User: The target is acyl carrier protein from Bacillota: MSKVSETVFKCHTKLMKERGIERESCAELEVRRANGIDSLGIVNLILDIEEELNIDMDEYLPSIRKCKTIGEIVNIIENACA

The starting antibody Fv, numbered sequentially along each chain, is: VH: QVQLQQSGAELVKPGASVKLSCKASGYDSDGIEFYWVKQRPGQGLEWIGEITINSGQSNFNEKFKSKATLTVDKSSSTAYMQLSSLTSEDSAVYYCTRFDDDQYWGQGTLVTVSA VL: DIQMTQSPASLSVSVGETVTITCRASENIKFAVAWYQQKQGKSPQLLVYATELLDDGVPSRFSGSGSGTQYSLKINSLQSEDFGSYYCQHYRLRQSTFGGGTKLEIK

In silico complex, binder last:
Amino acid sequence: MSKVSETVFKCHTKLMKERGIERESCAELEVRRANGIDSLGIVNLILDIEEELNIDMDEYLPSIRKCKTIGEIVNIIENACA
Amino acid sequence: QVQLQQSGAELVKPGASVKLSCKASGYDSDGIEFYWVKQRPGQGLEWIGEITINSGQSNFNEKFKSKATLTVDKSSSTAYMQLSSLTSEDSAVYYCTRFDDDQYWGQGTLVTVSA
Amino acid sequence: DIQMTQSPASLSVSVGETVTITCRASENIKFAVAWYQQKQGKSPQLLVYATELLDDGVPSRFSGSGSGTQYSLKINSLQSEDFGSYYCQHYRLRQSTFGGGTKLEIK
């Protein structure tokens, strides 16, 4: 498991817990309100990830908005860090 | 799709308290948070705070921490805001909103504080 | 609290003109900016989030931009239905503040 995937899953799990959702994040989880992610939540998730990884993902926001699963977000960020 | 139905207008005296409600209905995946916003007549928007439906935890703008109390009844999908120690500065329309892909706002509740 | 200073407070313009509204934050808000439209007597509606991402159904004549502490909403080729009030909002770190608003009026 990459540092990117560990960080994304950690940030998403924390976001879900803050919203009362008791579930561990994984790549198969969908980007949906039921998994703690709405229009504003996606930005807060990305900002948490940026801080943990100390990266700037501004140019990738449009691509991340189109993602349907957490795994798709991980892939975009891994490619950005490569 | 979500509809947010807010309680009716309130006319109250200074020093009193009022409890406003915001009921979500329709086909809805559970909203994560209810947000409350204040708007005085002819003025802009002020964020009051938010409450997480599943946990009942609240987060507030510091300006409103001692003024507002947020609660939720998960079984009825209803959020409540109690405003205490009312003054004329509390006269406003109060909106509730829930964020999802399409963002939903209630119709607003007018509170008038008059001696 | 992070303050949001929005300008101008009001603007009189004609249909077809281009309008730019700006917001300055007291601290870096790292693209956590939304823009709202509010028509007379109605609830606000989201136009833009994450600085530049249009909400579904919002016409492409609206665009957002900015970084750090300074952000803008641009309306190209203004239409008659665009008159109303506009507000910026930051939502960084699960806190939020609205700008003071811009009233967009027909000239």
């Amino acid at each position: 498991m990459s540092k990117v995937s560990e960080t994304v899953f950690k940030c998403h799990t924390k976001l879900m817990k803050e919203r009362g959702i008791e579930r561990e994040s994984c790549a198969e989880l969908e980007v949906r309100r039921a998994n703690g992610i709405d229009s504003l939540g996606i930005v807060n998730l990305i900002l948490d990830i940026e801080e943990e990884l100390n990266i700037d993902m501004d140019e990738y926001l449009p691509s991340i908005r189109k993602c349907k699963t957490i795994g798709e977000i991980v892939n975009i960020i891994e490619n950005a860090c490569a | 799709q979500v509809q947010l139905q807010q309680s009716g207008a309130e006319l109250v005296k200074p020093g009193a308290s009022v409890k406003l409600s915001c009921k979500a209905s329709g086909y809805d995946s559970d909203g994560i948070e209810f947000y409350w916003v204040k708007q005085r007549p002819g003025q802009g928007l002020e964020w009051i705070g938010e409450i997480t439906i599943n946990s009942g935890q609240s987060n507030f703008n510091e300006k409103f921490k001692s003024k507002a109390t947020l609660t939720v009844d998960k079984s009825s999908s209803t959020a409540y805001m109690q405003l205490s120690s009312l003054t004329s500065e509390d006269s406003a329309v109060y909106y509730c909103t829930r964020f999802d892909d399409d963002q939903y706002w209630g119709q607003g509740t007018l509170v008038t504080v008059s001696a | 609290d992070i303050q949001m200073t929005q300008s101008p407070a009001s603007l009189s313009v004609s249909v077809g003109e281009t309008v730019t509204i700006t917001c300055r934050a007291s601290e870096n808000i790292k693209f956590a900016v939304a823009w709202y439209q509010q028509k007379q007597g109605k609830s606000p509606q989201l136009l833009v989030y994450a600085t530049e991402l249009l909400d579904d159904g919002v016409p492409s004549r609206f665009s957002g931009s900015g970084s750090g502490t300074q952000y803008s909403l641009k309306i190209n080729s203004l239409q008659s239905e665009d008159f109303g009030s506009y507000y910026c909002q930051h939502y960084r770190l699960r806190q939020s503040t609205f700008g003071g608003g811009t009233k967009l009026e027909i000239k």

All structures and binding changes here are computed predictions, not laboratory measurements.

Is the mutant with heavy-chain S29W + light-chain L93N predicted to bind worse than the starting design?

Expert: No, they're comparable. Heavy-chain Ser29 only grazes target Arg33, and tryptophan finds no lasting partner. Light-chain Asn93, like the leucine, stays at the fringe near target Asn44. Light-chain Arg94 loses its salt bridge to target Asp48, and neither mutation is kept.

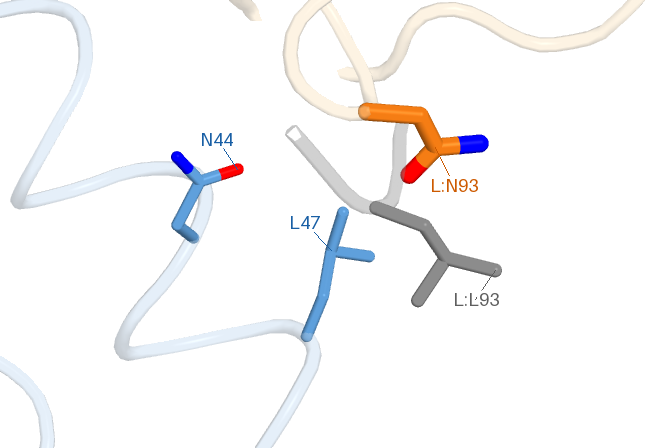
Light-chain L93N is shown by target Asn44 and Leu47, with the old side chain gray, the new one orange and target residues blue. Here and below, any dashes link polar atoms that lie close in one sampled model; the text follows the consensus of the predictions, so the two can differ.

User: True or false: heavy-chain Y35F + light-chain K30H is expected to outperform the starting design.

Expert: False, it is predicted to do far worse. Originally, heavy-chain Tyr35 brushes target Leu40 and light-chain Lys30 forms a salt bridge with target Glu50. The mutant cannot be placed reliably on the target. A shorter, mostly neutral histidine probably gives up that bridge, though the missing tyrosine hydroxyl may also matter.

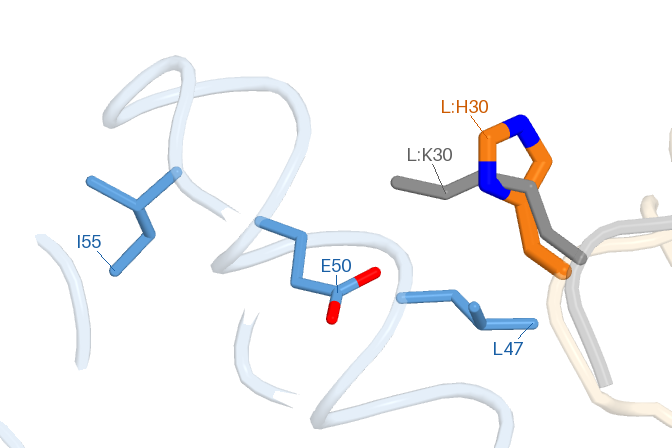
Light-chain K30H is laid onto the earlier pose, beside target Leu47, Glu50 and Ile55.

User: Does light-chain A32L compromise predicted recognition of the target?

Expert: Yes, severely. This CDR-L1 alanine lightly touches target Val43 and Leu47, and with leucine no dependable binding arrangement emerges. Those neighbours are hydrophobic, so the likely problem is too little room.

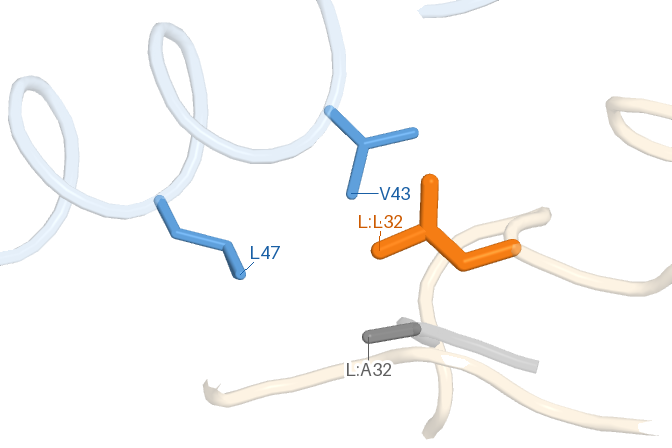
Light-chain A32L is shown with target Val43 and Leu47.

User: Is light-chain L54W modelled as a worse binder than the starting design?

Expert: No, they're about level, so leucine stays. Its backbone hydrogen bond to target Arg65 disappears, tryptophan makes no stable contact, and heavy-chain Asp100 stops packing against target Arg33. These contacts seem dispensable in this design.

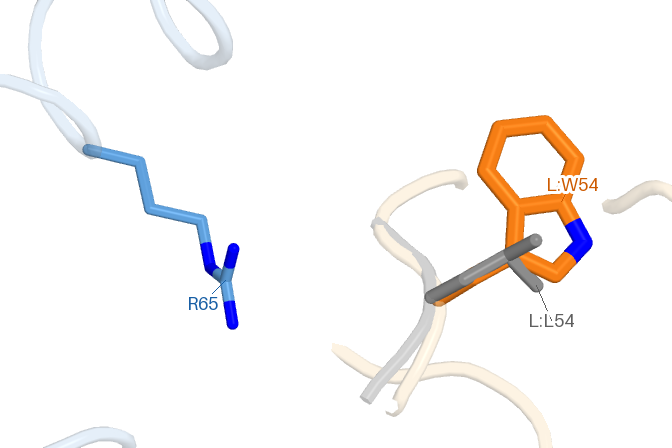
Light-chain L54W is shown with target Arg65.

User: True or false: light-chain F31V + L53Y would beat the starting design in predicted binding.

Expert: False, it would underperform. Beforehand, light-chain Leu53 rests against target Pro62 and Arg65, while light-chain Phe31 skims target Asp58. The mutant's placement is uncertain, so contacts cannot tell whether the smaller valine or the bulkier tyrosine is responsible.

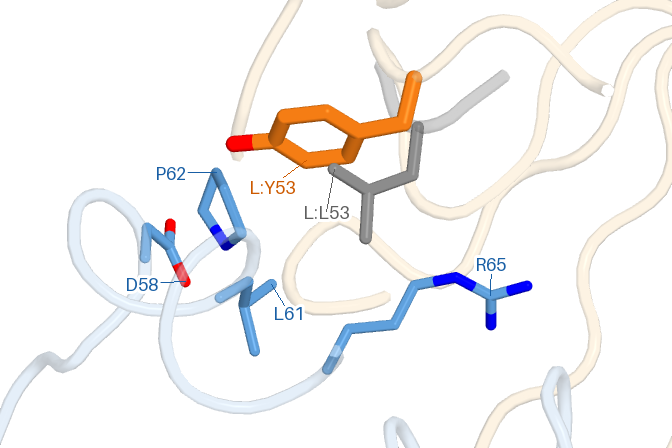
Light-chain L53Y is shown with target Asp58, Leu61, Pro62 and Arg65.

User: Does heavy-chain F99I + light-chain K30H compromise recognition?

Expert: Yes, predicted recognition suffers. The mutations remove the heavy-chain Phe99 ring, which lies against target Asp38 and Leu40, and the lysine that pairs with target Glu50. No trustworthy pose results. Both mutants containing light-chain K30H fare poorly, which hints that the charge matters, but neither isolates it.

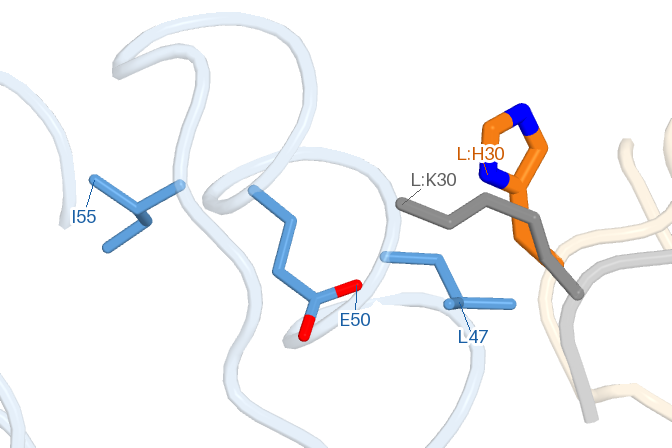
Light-chain K30H is shown with target Leu47, Glu50 and Ile55.

User: Is heavy-chain I32L predicted to bind worse than the starting design?

Expert: No, far better, and it becomes the best design so far. In CDR-H1, isoleucine contacts target Arg19, Arg33, Gly36 and Asp38. Leucine keeps the arginines and trades the others for target Ile21.

Heavy-chain Asn54 and Asp101 gain hydrogen bonds to the backbones of target Gly20 and Ser39, respectively, and heavy-chain Asp100 meets target Asp38. Light-chain Arg94 loses its salt bridges to target Glu18 and Asp48. Moving the side chain's branch point outward plausibly lets the heavy-chain loops seat better.

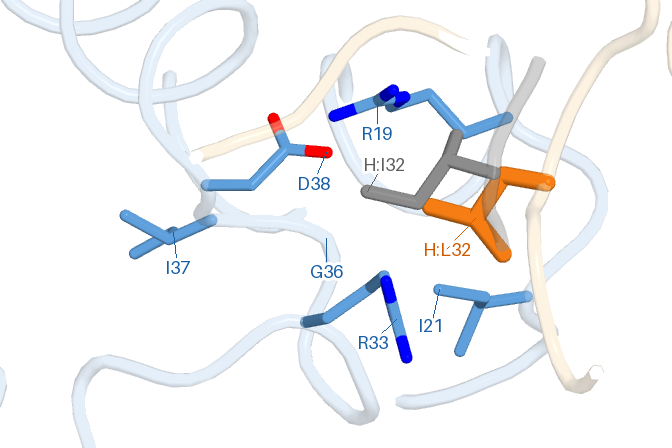
Heavy-chain I32L is shown with target Arg19, Ile21, Arg33, Gly36 and Asp38.

User: True or false: adding heavy-chain F99Y is expected to outperform the best design so far.

Expert: False, the prediction is a tie, and phenylalanine stays. Either ring sits against target Leu40. Light-chain Phe31 gains packing with target Leu47, among other shifts, while heavy-chain Asp101 loses its hydrogen bond to target Ser39. The gains and losses may cancel.

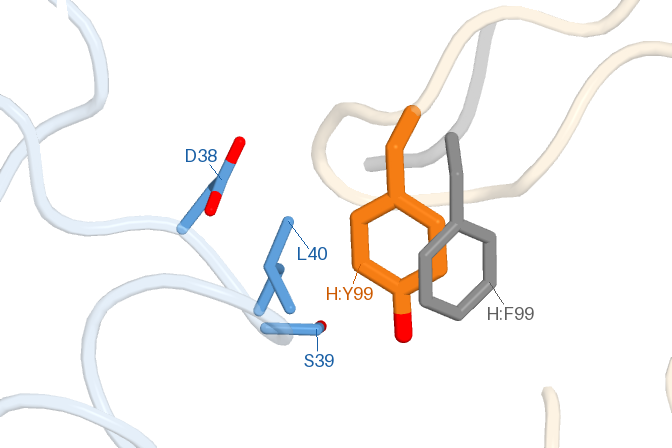
Heavy-chain F99Y is shown with target Asp38, Ser39 and Leu40.

User: Does light-chain K30R + Y91V compromise recognition?

Expert: No, predicted recognition improves, and both mutations carry forward. Light-chain Arg30 keeps the salt bridges that lysine by now makes with target Glu50, Asp56 and Asp58. Light-chain Val91 has less contact with target Leu40 than tyrosine does, while light-chain Phe31 and Leu53 settle against target Leu47 and Pro62, respectively. Arginine's broad charged group may suit the acidic patch, or valine may let its neighbours move closer; their contributions cannot be separated.

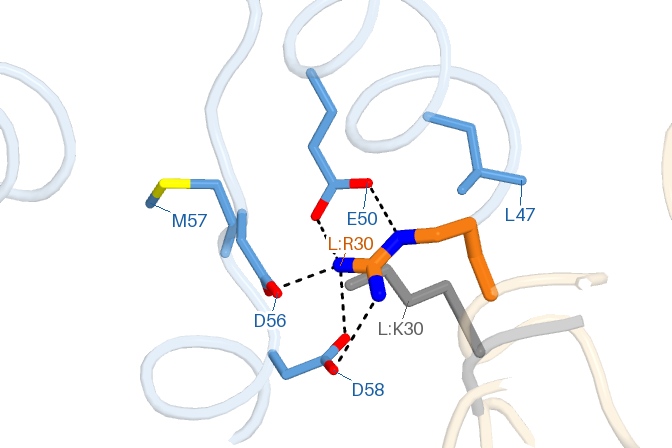
Light-chain K30R is shown with target Leu47, Glu50, Asp56 and Asp58.

User: Is heavy-chain E33V + F99Y computed to bind worse than the best design so far?

Expert: Yes, far worse. Valine cannot replace the salt bridge from heavy-chain Glu33 to target Arg19. Heavy-chain Tyr99 leaves target Leu40, heavy-chain Leu32 loses target Ile21, and light-chain Leu93 loses target Arg19. Since heavy-chain F99Y alone is neutral in an earlier design, the lost glutamate is the likelier cause.

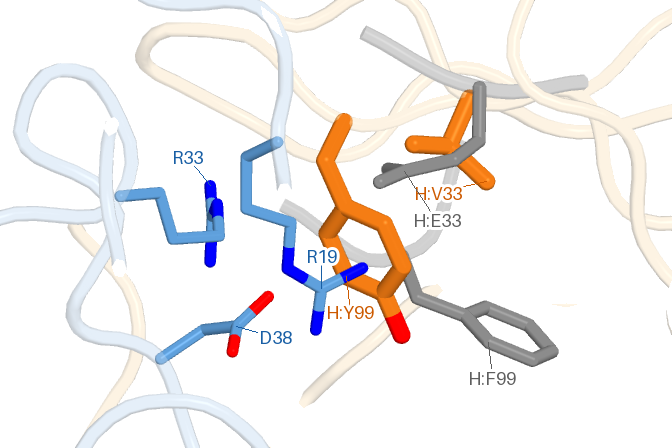
Heavy-chain E33V + F99Y is shown by target Arg19, Arg33 and Asp38, with the old binder laid onto the new pose.

User: True or false: light-chain F31I + L93I would surpass the best design so far in modelled binding.

Expert: False, they would tie, so neither mutation is kept. Light-chain Ile31 covers the same hydrophobic patch as phenylalanine: target Val43, Ile46, Leu47 and Leu61. Light-chain Ile93 preserves the contact with target Arg19 and the backbone hydrogen bond to target Asn44, and also reaches target Leu40. These sites appear to accept similar nonpolar side chains.

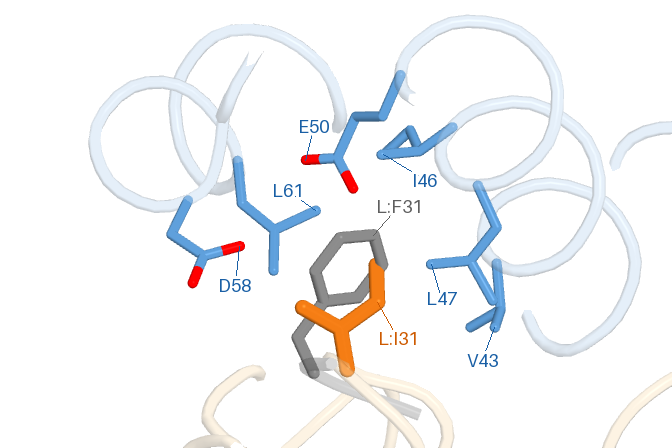
Light-chain F31I is shown with target Val43, Ile46, Leu47 and Leu61.

User: Does heavy-chain F99Y + D102P impair recognition?

Expert: No, it is predicted to improve, and both mutations are kept. Heavy-chain Tyr99 retains the ring contact with target Leu40, and heavy-chain position 102 has no steady partner on the target before or after. Light-chain Leu93 gains target Glu18, while heavy-chain Asp100 loses target Asp38. These contacts do not explain the gain. Proline might stiffen CDR-H3 or remove an unhelpful charge, but it is not tested alone.

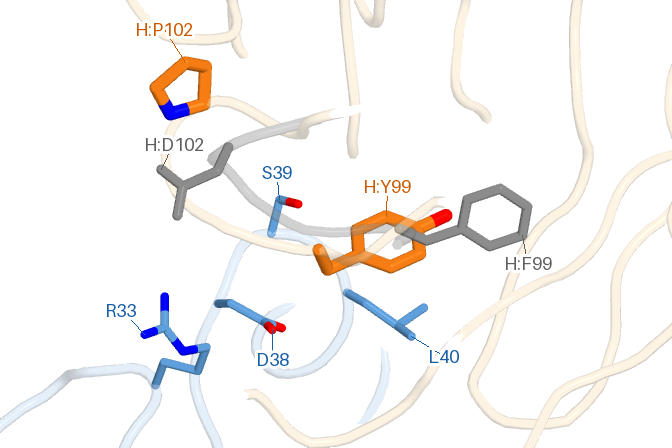
Heavy-chain F99Y + D102P is shown with target Arg33, Asp38, Ser39 and Leu40.

User: Is light-chain F31S + A32T predicted to bind worse than the best design so far?

Expert: Yes, worse. Light-chain Phe31 spreads across target Val43, Ile46, Leu47, Glu50 and Leu61, whereas serine merely grazes target Asp58. Light-chain Thr32 presses closer to target Val43 and Leu47 than alanine does, but light-chain Arg30 loses its bridges to target Asp56 and Asp58. Uncovering the hydrophobic patch probably hurts, and threonine may add crowding.

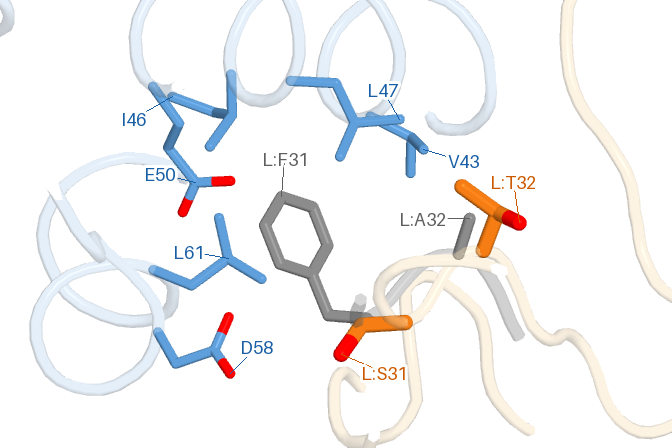
Light-chain F31S + A32T is shown with target Val43, Ile46, Leu47, Asp58 and Leu61.

User: True or false: light-chain R94S is expected to outperform the best design so far.

Expert: False, they are expected to tie, and arginine stays. It lies against target Glu18 and hydrogen-bonds to that residue's backbone, while serine makes no lasting contact. This CDR-L3 interaction apparently contributes little.

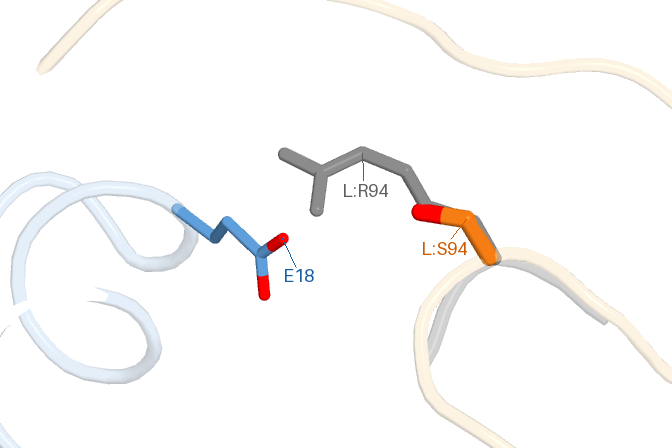
Light-chain R94S is shown with target Glu18.

User: Does heavy-chain Y27H + T52V compromise recognition?

Expert: No, predicted recognition is essentially unchanged, and the pair is not adopted. Heavy-chain position 27 has no stable target contact either way. Heavy-chain Val52 meets target Arg19 as the similarly shaped threonine does, suggesting that the hydroxyl is unnecessary.

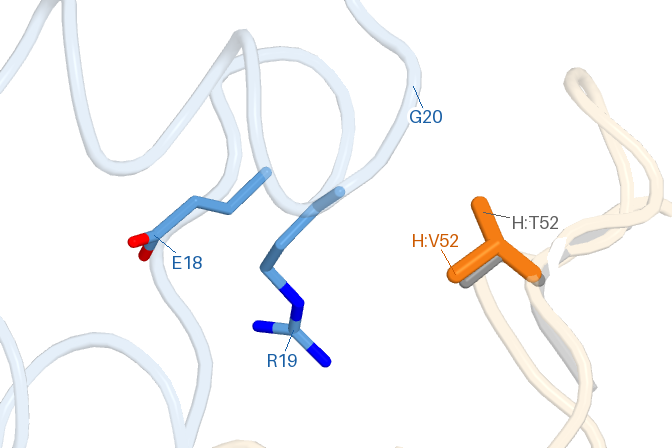
Heavy-chain T52V is shown with target Glu18, Arg19 and Gly20.

User: Is heavy-chain L32Y + light-chain L53I modelled to bind worse than the best design so far?

Expert: Yes, much worse. Heavy-chain Tyr32 keeps leucine's partners, adding target Gly36 and a hydrogen bond to the backbone of target Arg33. However, light-chain Ile53 holds only target Arg65, and both it and light-chain Glu52 lose target Pro62. Heavy-chain Asn54 also loses its hydrogen bond to target Gly20, and light-chain Arg30 its bridge to target Asp58. Either the larger ring or the changed branching could shift the fit enough to outweigh the local gains.

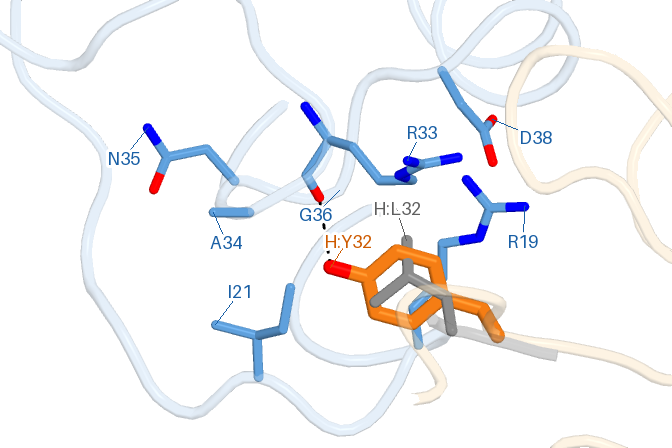
Heavy-chain L32Y is shown with target Arg19, Ile21, Arg33 and Gly36.

User: Which design is best overall?

Expert: The one with heavy-chain I32L + F99Y + D102P and light-chain K30R + Y91V. It is predicted to bind far better than the start, with a confidently modelled interface.

Its sequence is: VH: QVQLQQSGAELVKPGASVKLSCKASGYDSDGLEFYWVKQRPGQGLEWIGEITINSGQSNFNEKFKSKATLTVDKSSSTAYMQLSSLTSEDSAVYYCTRYDDPQYWGQGTLVTVSA VL: DIQMTQSPASLSVSVGETVTITCRASENIRFAVAWYQQKQGKSPQLLVYATELLDDGVPSRFSGSGSGTQYSLKINSLQSEDFGSYYCQHVRLRQSTFGGGTKLEIK

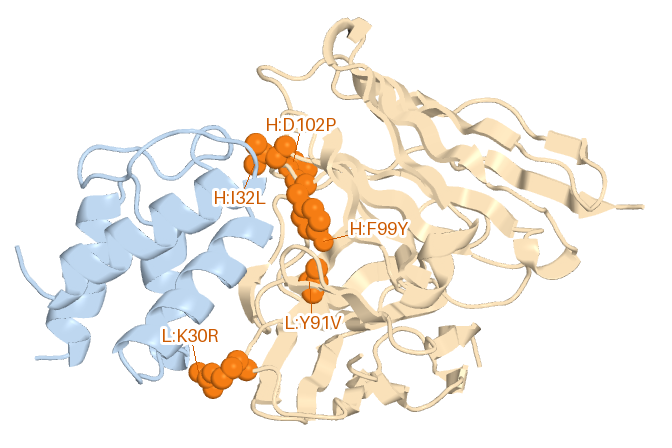
The whole final complex is shown with the target pale blue, the binder pale orange and side chains that differ from the start as orange spheres.

User: What does this target want from a binder?

Expert: On the heavy chain, the predictions favor leucine at 32 against target Arg19, Ile21 and Arg33, the only gain traced to a single mutation. They also favor an acid at 33 facing target Arg19 and an aromatic ring at 99 on target Leu40. The best design pairs heavy-chain Asp100 with target Arg33 and heavy-chain Asp101 with target Arg65, though neither position is varied.

On the light chain, they favor a positive charge at 30 for target Glu50, Asp56 and Asp58, a sizeable hydrophobic side chain at 31 for the patch around target Leu47, a small residue at 32, and leucine at 53 beside target Pro62. Light-chain Arg30 and Val91 are supported as a pair, as are heavy-chain Tyr99 and Pro102.

The predictions argue against bulk at light-chain 32. Less directly, because the evidence comes from paired mutations, they discourage removing the charge at heavy-chain 33 or light-chain 30, placing a small polar residue at light-chain 31, or putting a large ring at heavy-chain 32.